Client: The target is the RNA polymerase sigma factor 70 region 4 type 2 domain-containing protein from Mycobacteriales.

Target sequence: MSDDSAAQRERALRALPLPYSLALRLRDAGVTPDAICEYLDIDVSALAGLYRIAEAKLAAAQERPVKPSDQDAEL

Starting minibinder: MSELAKRFGFKSEKELKKFEKKAKKDIKKAIKAYRKSKGNGEESEEYKKAVDTANKVLKKRGKTKAEKPLVAVYLVEIIKEFKKIANQ

A model of the two together, with the target as the first chain:
């Protein structure tokens, strides 16, 4: 098993557009929904939809080969 | 100008680096304070308070449209360090 799945998830998160990756990272870190919305400058009513899109993009990124932008992203 | 400065909407890399320097001071203080609090585990009151304090400090620092998402990145990094300390 090792850390291959964790590394793949981290690489996929780096491939996501910034608002999606930040939303997932902040949620995983335990930041409250209200604070997440303030950082992302969105209304709280948009947060559930943002997560749904972010999770779908993450799953797709984990199924695909590394993109050139994925290799250059740090955040 | 760096990709990071452009991506977050800073006017220049110089402006980005100035903000980073200020934020790094806040980060170092927060990590040092939590390490001294001797919080054990992510369920401890010390851990919860450290996260809340870091959020409040970084929220006050990040006020512009460019700064807000960047301090969110820093908050994620601080919490990663808190988790390392909590699980030692």
């Amino acid at each position: 098993m090792s850390d291959d799945s964790a590394a793949q998830r981290e690489r996929a998160l780096r491939a996501l557009p910034l608002p999606y990756s930040l939303a997932l990272r902040l949620r995983d870190a335990g930041v409250t929904p209200d604070a997440i919305c303030e950082y992302l400058d969105i209304d709280v009513s948009a947060l559930a939809g943002l997560y749904r899109i972010a999770e779908a993009k993450l799953a797709a990124a984990q199924e695909r080969p590394v993109k050139p932008s994925d290799q250059d992203a740090e955040l | 100008m760096s990709e990071l400065a452009k991506r977050f909407g800073f006017k220049s890399e110089k402006e980005l680096k100035k903000f980073e320097k200020k934020a790094k001071k806040d980060i170092k203080k927060a990590i040092k304070a939590y390490r001294k609090s001797k919080g054990n585990g992510e369920e401890s009151e010390e851990y919860k308070k450290a996260v809340d304090t870091a959020n409040k400090v970084l929220k006050k620092r990040g006020k512009t449209k460019a700064e807000k998402p960047l301090v969110a990145v820093y908050l994620v990094e601080i919490i990663k360090e808190f988790k390392k300390i909590a699980n030692q």

Consultant: Every structure and every effect on binding here is computed rather than measured, reflecting a model's assessment of the predicted interface.

Client: The first step is Pro69→Gln, in binder helix 4. What happens?

Consultant: Predicted binding is improved. Proline only grazes target Leu22 and Tyr39, whereas glutamine rests against Leu22, probably because its longer side chain reaches further. This variant becomes the current lead.

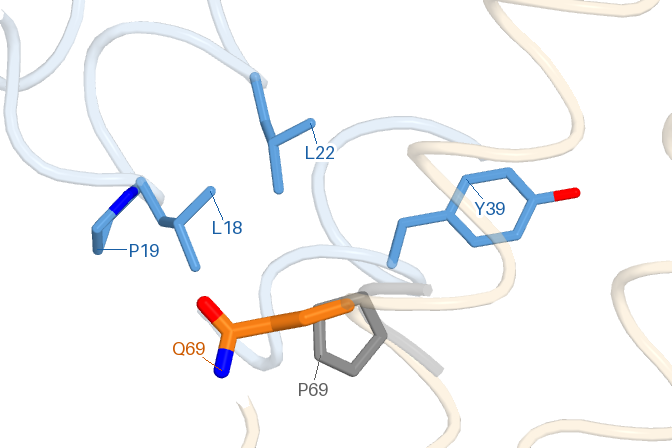
Pro69→Gln, with the old side chain gray, the new one orange, and target Leu18, Pro19, Leu22 and Tyr39 blue. In every panel, a dashed line is a polar contact in that particular model; the text follows the consensus of the predictions, so the two can differ.

Client: What about its neighbor, Lys68→Tyr?

Consultant: That is a far poorer predicted binder, so Lys68 stays. Lysine forms a salt bridge with target Asp41, and with tyrosine the binder cannot be placed reliably. A neutral ring cannot replace that charge pairing, which may be the cause.

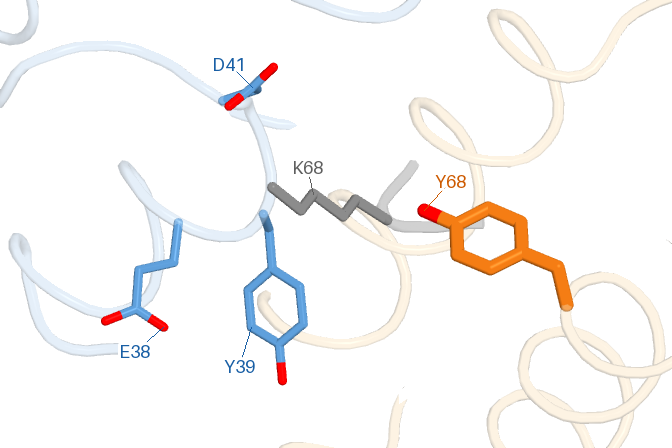
Lys68→Tyr, laid onto the earlier design's pose, with target Glu38, Tyr39 and Asp41.

Client: And Lys59→Gly, in helix 3?

Consultant: Predicted binding is sharply reduced, and the substitution is dropped. Lysine lies against target Glu38 and pairs with its charge; the glycine variant has no dependable docked position. Glycine leaves no side chain to pack and may also loosen the helix.

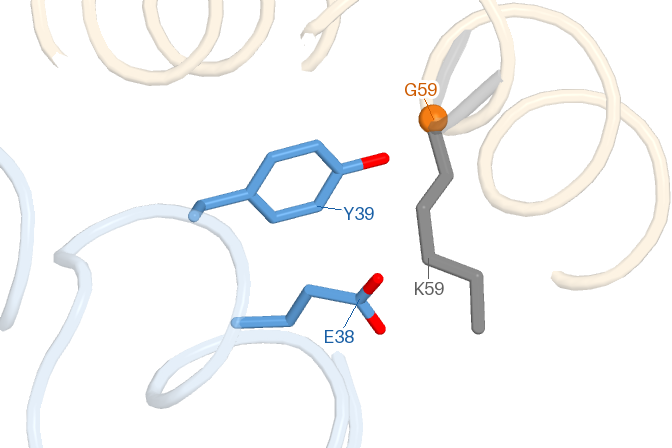
Lys59→Gly beside target Glu38 and Tyr39.

Client: How does Ile79→Leu fare in helix 4?

Consultant: It is expected to be a weaker binder, so isoleucine remains. Both residues sit against target Ala29, and the contacts do not explain the difference.

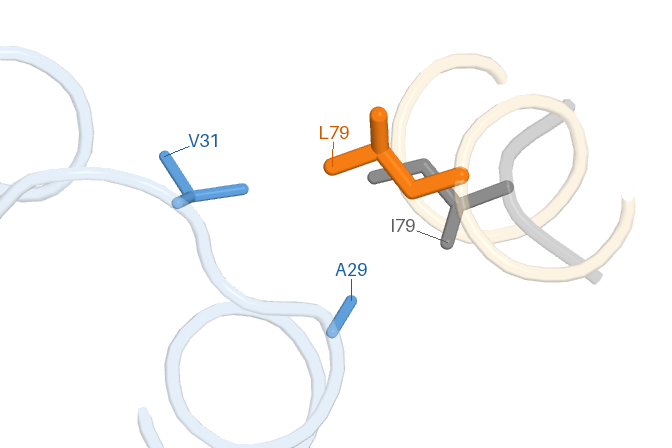
Ile79→Leu with target Ala29 and Val31.

Client: What does Phe8→Glu do in helix 1?

Consultant: It reduces predicted binding and is set aside. Phenylalanine leans on target Leu18, while glutamate finds no lasting partner. Binder Arg7 also loses Leu18, and binder Ala72 loses target Leu26. A carboxylate presumably suits this greasy patch less well than a nonpolar ring.

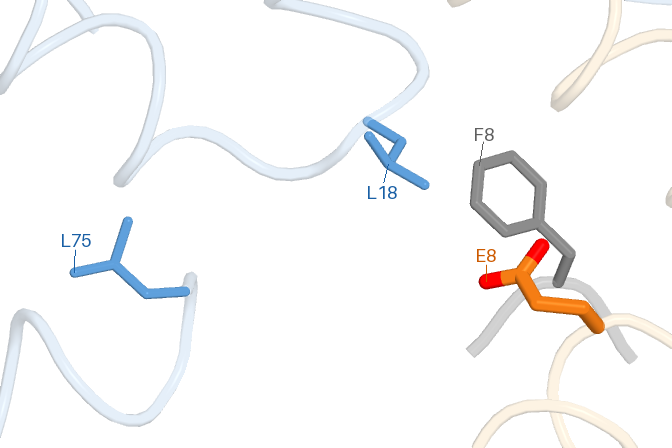
Phe8→Glu with target Leu18 and Leu75.

Client: In the same helix, Leu4→Lys?

Consultant: This is a better predicted binder, and Lys4 joins Gln69 in the current lead. Leucine just brushes the target's terminal Leu75, and lysine makes no persistent contact, so the contacts leave the gain unexplained.

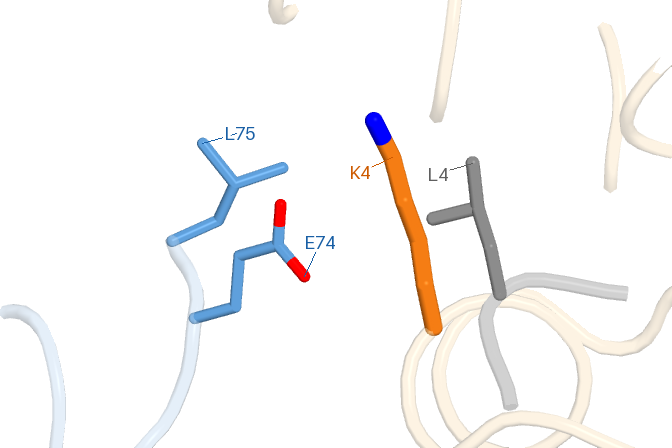
Leu4→Lys with target Glu74 and Leu75.

Client: What comes of Lys59→Glu?

Consultant: Predicted binding is reduced, so the current lead stands. Glutamate touches target Glu38 and Tyr39, with a backbone hydrogen bond to the latter, and binder Lys68 gains a salt bridge to Glu38. However, the salt bridge from position 59 gives way to neighboring negative charges, whose repulsion probably outweighs those gains.

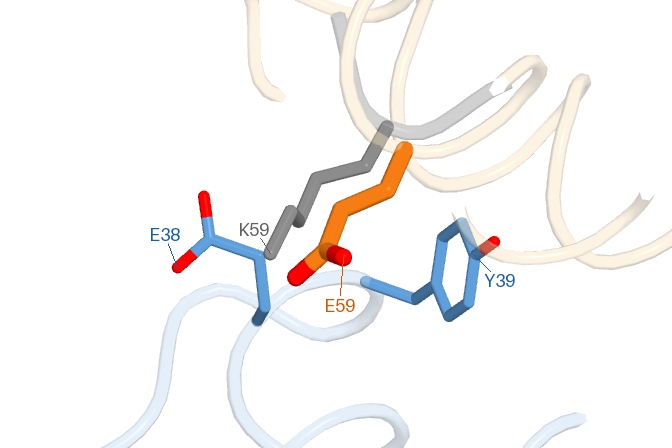
Lys59→Glu beside target Glu38 and Tyr39.

Client: And Ile79→Tyr?

Consultant: A much weaker binder is expected, and isoleucine is kept. Where isoleucine meets target Ala29, the tyrosine variant yields no trustworthy complex. The large ring may be hard to fit so close to the target's backbone.

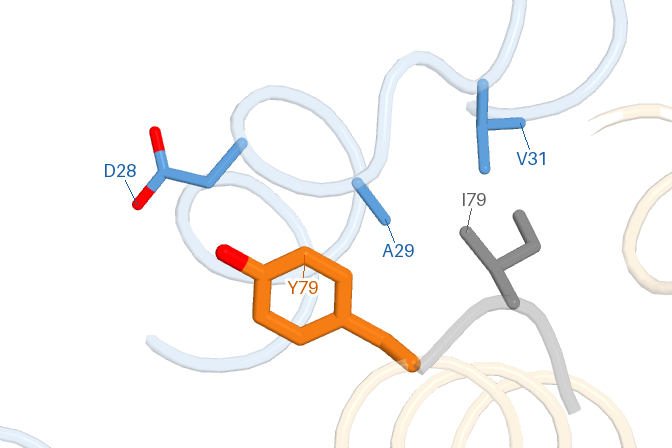
Ile79→Tyr with target Asp28, Ala29 and Val31.

Client: How about Ala72→Trp, also in helix 4?

Consultant: Predicted binding is greatly reduced, so Ala72 stays. Its methyl group nestles among target Leu22, Leu26 and Tyr39, and with tryptophan no reliable arrangement emerges. The site is hydrophobic, but it likely lacks room for anything so bulky.

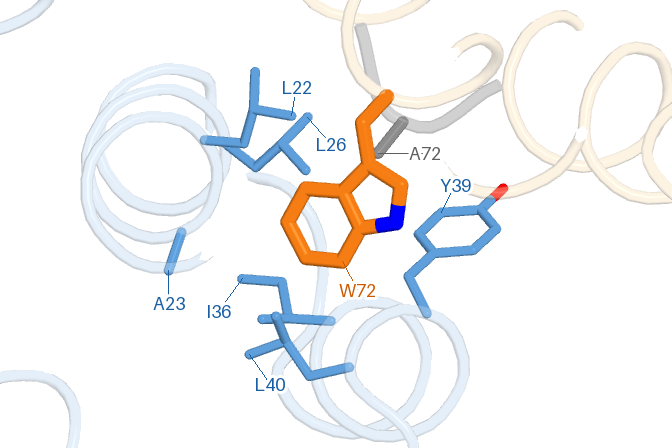
Ala72→Trp with target Leu22, Ala23, Leu26, Ile36, Tyr39 and Leu40.

Client: The next step is Lys68→Val. What is the prediction?

Consultant: It is a much poorer predicted binder and is not retained. In the current lead, lysine lies along target Tyr39 and bridges to Asp41; with valine, the docking becomes uncertain. Together with the tyrosine result, this suggests that flexible reach, positive charge or both matter here.

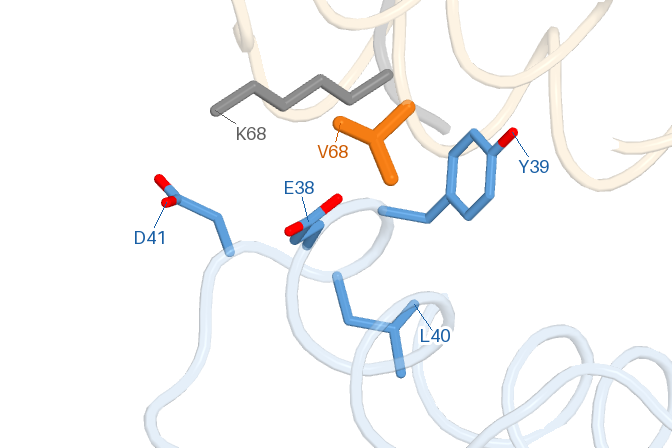
Lys68→Val, laid onto the earlier design's pose, with target Glu38, Tyr39, Leu40 and Asp41.

Client: Back in helix 1, what about Arg7→Tyr?

Consultant: Predicted binding is strongly reduced, and arginine stays. It contacts target Leu18 and hydrogen-bonds to the backbone of target Leu16 and Leu75. Tyrosine keeps only Leu18, while binder Lys68 loses target Tyr39 and Asp41. The ring apparently cannot stand in for arginine's hydrogen-bonding tip.

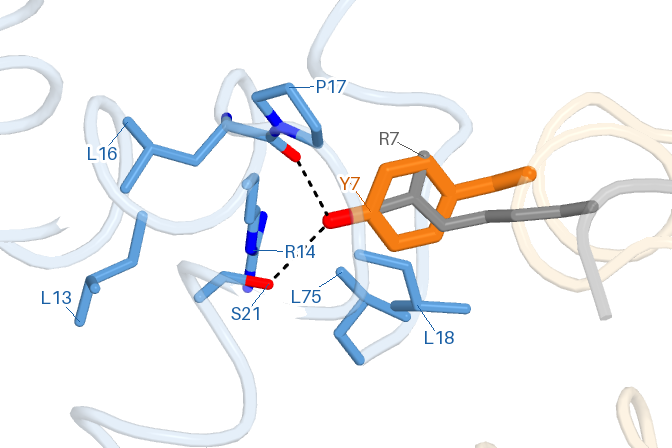
Arg7→Tyr with target residues including Leu16, Leu18 and Leu75.

Client: And Arg7→Ala?

Consultant: That variant is expected to be a far weaker binder and is discarded. Alanine loses arginine's hydrogen bonds and scarcely reaches target Leu18, and binder Lys59 stops packing against target Glu38. A methyl group seems too short to do either of arginine's jobs.

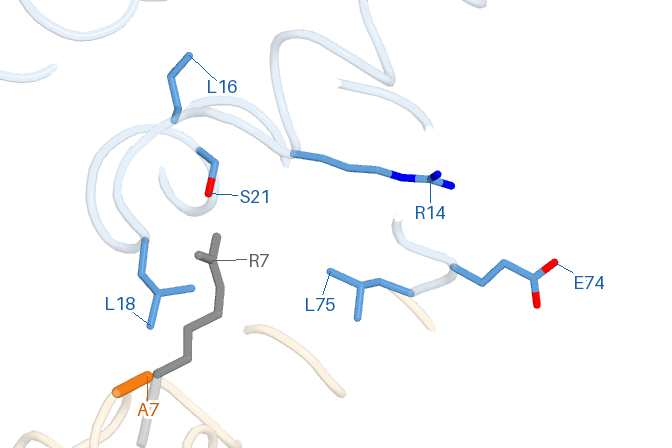
Arg7→Ala with target residues including Arg14, Leu16, Leu18 and Leu75.

Client: What happens with Lys59→Met?

Consultant: Predicted binding is improved, and Met59 enters the current lead. The salt bridge to target Glu38 is gone, but methionine spreads across target Ala35, Glu38 and Tyr39. Considering glycine and glutamate too, this position appears to favor a long side chain that packs without bringing negative charge; positive charge looks dispensable.

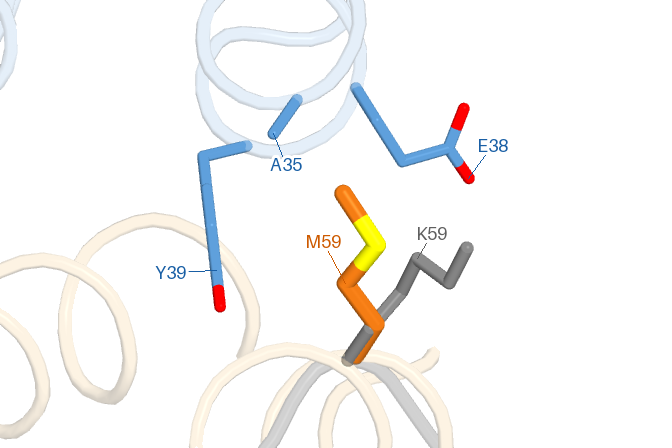
Lys59→Met with target Ala35, Glu38 and Tyr39.

Client: How does Glu77→Gly/Ile79→Thr do in helix 4?

Consultant: The pair gives a far poorer predicted binder, and neither is kept. Beforehand, binder Glu77 has no stable target contact and Ile79 meets target Ala29; afterward, the binder's placement is unresolved. Glycine could destabilize the helix, and threonine offers less nonpolar surface, but this step cannot separate their effects.

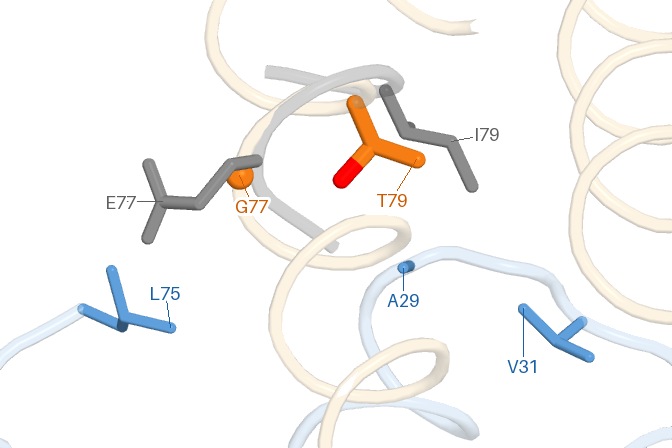
Glu77→Gly/Ile79→Thr with target Ala29, Val31 and Leu75.

Client: What about Arg7→Leu?

Consultant: A weaker binder is expected, so Arg7 remains. In the current lead, arginine rests on target Leu18, which leucine only skims. Hydrophobicity alone seems insufficient, and arginine's reach may count alongside its ability to hydrogen-bond.

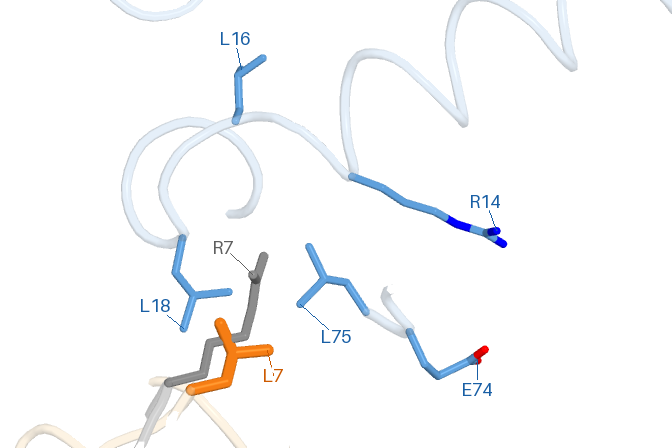
Arg7→Leu with target Arg14, Leu16, Leu18, Glu74 and Leu75.

Client: And Phe8→Ala?

Consultant: Predicted binding is greatly reduced, and phenylalanine is retained. Alanine gives up the ring's contact with target Leu18. Binder Arg7, Gln69 and Ala72 also part from target Leu18, Leu22 and Leu26, respectively, although binder Lys65, Val73 and Leu75 pick up target Asp41, Leu22 and Leu26. As with glutamate, the changes extend beyond position 8, suggesting that the ring helps seat the binder.

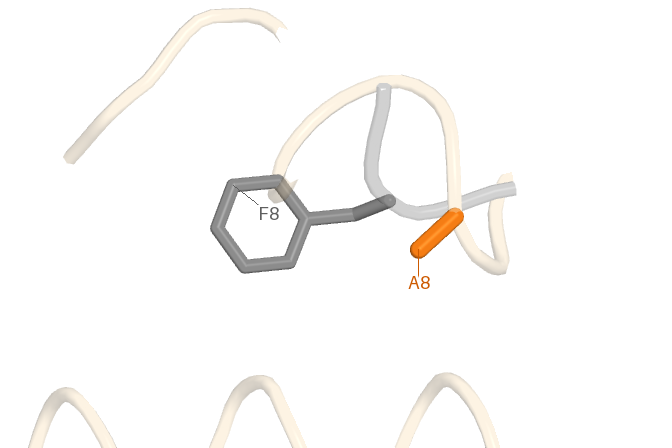
Phe8→Ala, with the old binder laid onto the new pose and no target residue near enough to draw.

Client: What does Val71→Ala/Val73→Met do in helix 4?

Consultant: It makes a better predicted binder, and both substitutions are carried forward. Alanine at 71 keeps valine's contact with target Tyr39. At 73, valine hardly reaches target Leu22, whereas methionine lies against both Leu22 and Arg25. That added packing is a plausible contributor, but neither substitution appears alone, so the credit belongs to the pair.

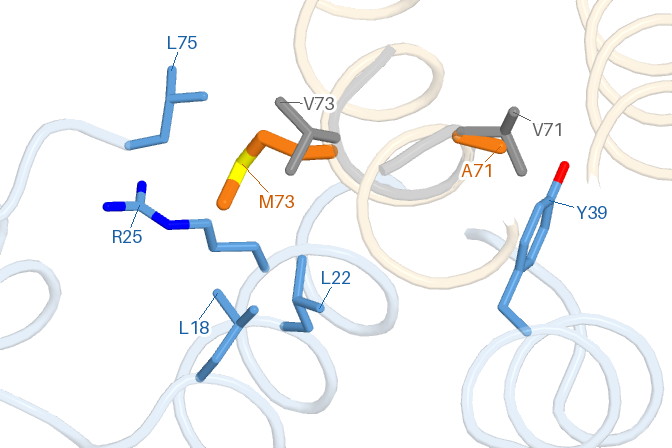
Val71→Ala/Val73→Met with target Leu18, Leu22, Arg25, Tyr39 and Leu75.

Client: Which design is best overall?

Consultant: The one carrying Leu4→Lys/Lys59→Met/Pro69→Gln/Val71→Ala/Val73→Met. It is expected to be a far stronger binder than the start, and its interface is modelled with confidence.

Its sequence: MSEKAKRFGFKSEKELKKFEKKAKKDIKKAIKAYRKSKGNGEESEEYKKAVDTANKVLMKRGKTKAEKQLAAMYLVEIIKEFKKIANQ

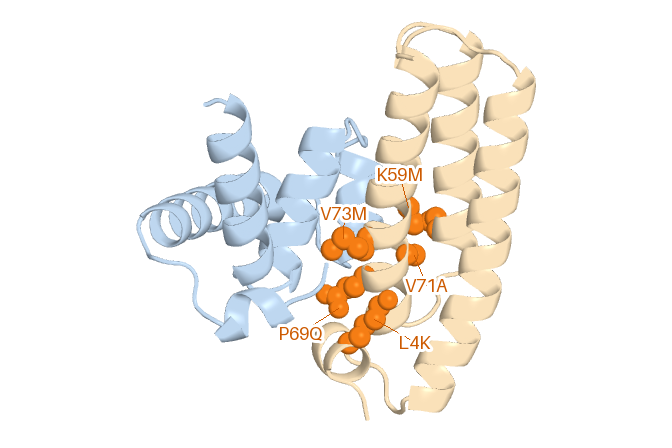
The whole final complex, with the target pale blue, the binder pale orange and the side chains that differ from the start as orange spheres.

Client: So what does this target want from a binder?

Consultant: The predictions favor a closely fitted, mostly nonpolar face on helix 4. At its center, the binder's small Ala72 sits among target Leu22, Leu26 and Tyr39. Binder Ala71 and Leu75 also meet Tyr39, binder Val76 covers target Arg25 and Leu26, and binder Ile79 fits against target Ala29. Long, flexible side chains at binder positions 69 and 73, here glutamine and methionine, reach target Leu22.

On one flank, they favor the binder's aromatic Phe8 and long Arg7 against target Leu18, with the arginine hydrogen-bonding to the backbone of target Leu16. On the other, binder Asn55 hydrogen-bonds to target Tyr39, and binder Met59 covers target Ala35, Glu38 and Tyr39. Lysine is preferred at binder position 68, although in the final model it lies on Tyr39 without the earlier salt bridge to target Asp41.

The predictions disfavor a bulky ring at binder position 72 or 79, glycine or negative charge at 59, and the replacements tried for Arg7, Phe8 and Lys68. Shape appears to matter as well as hydrophobicity, since even leucine in place of Ile79 reduces predicted binding.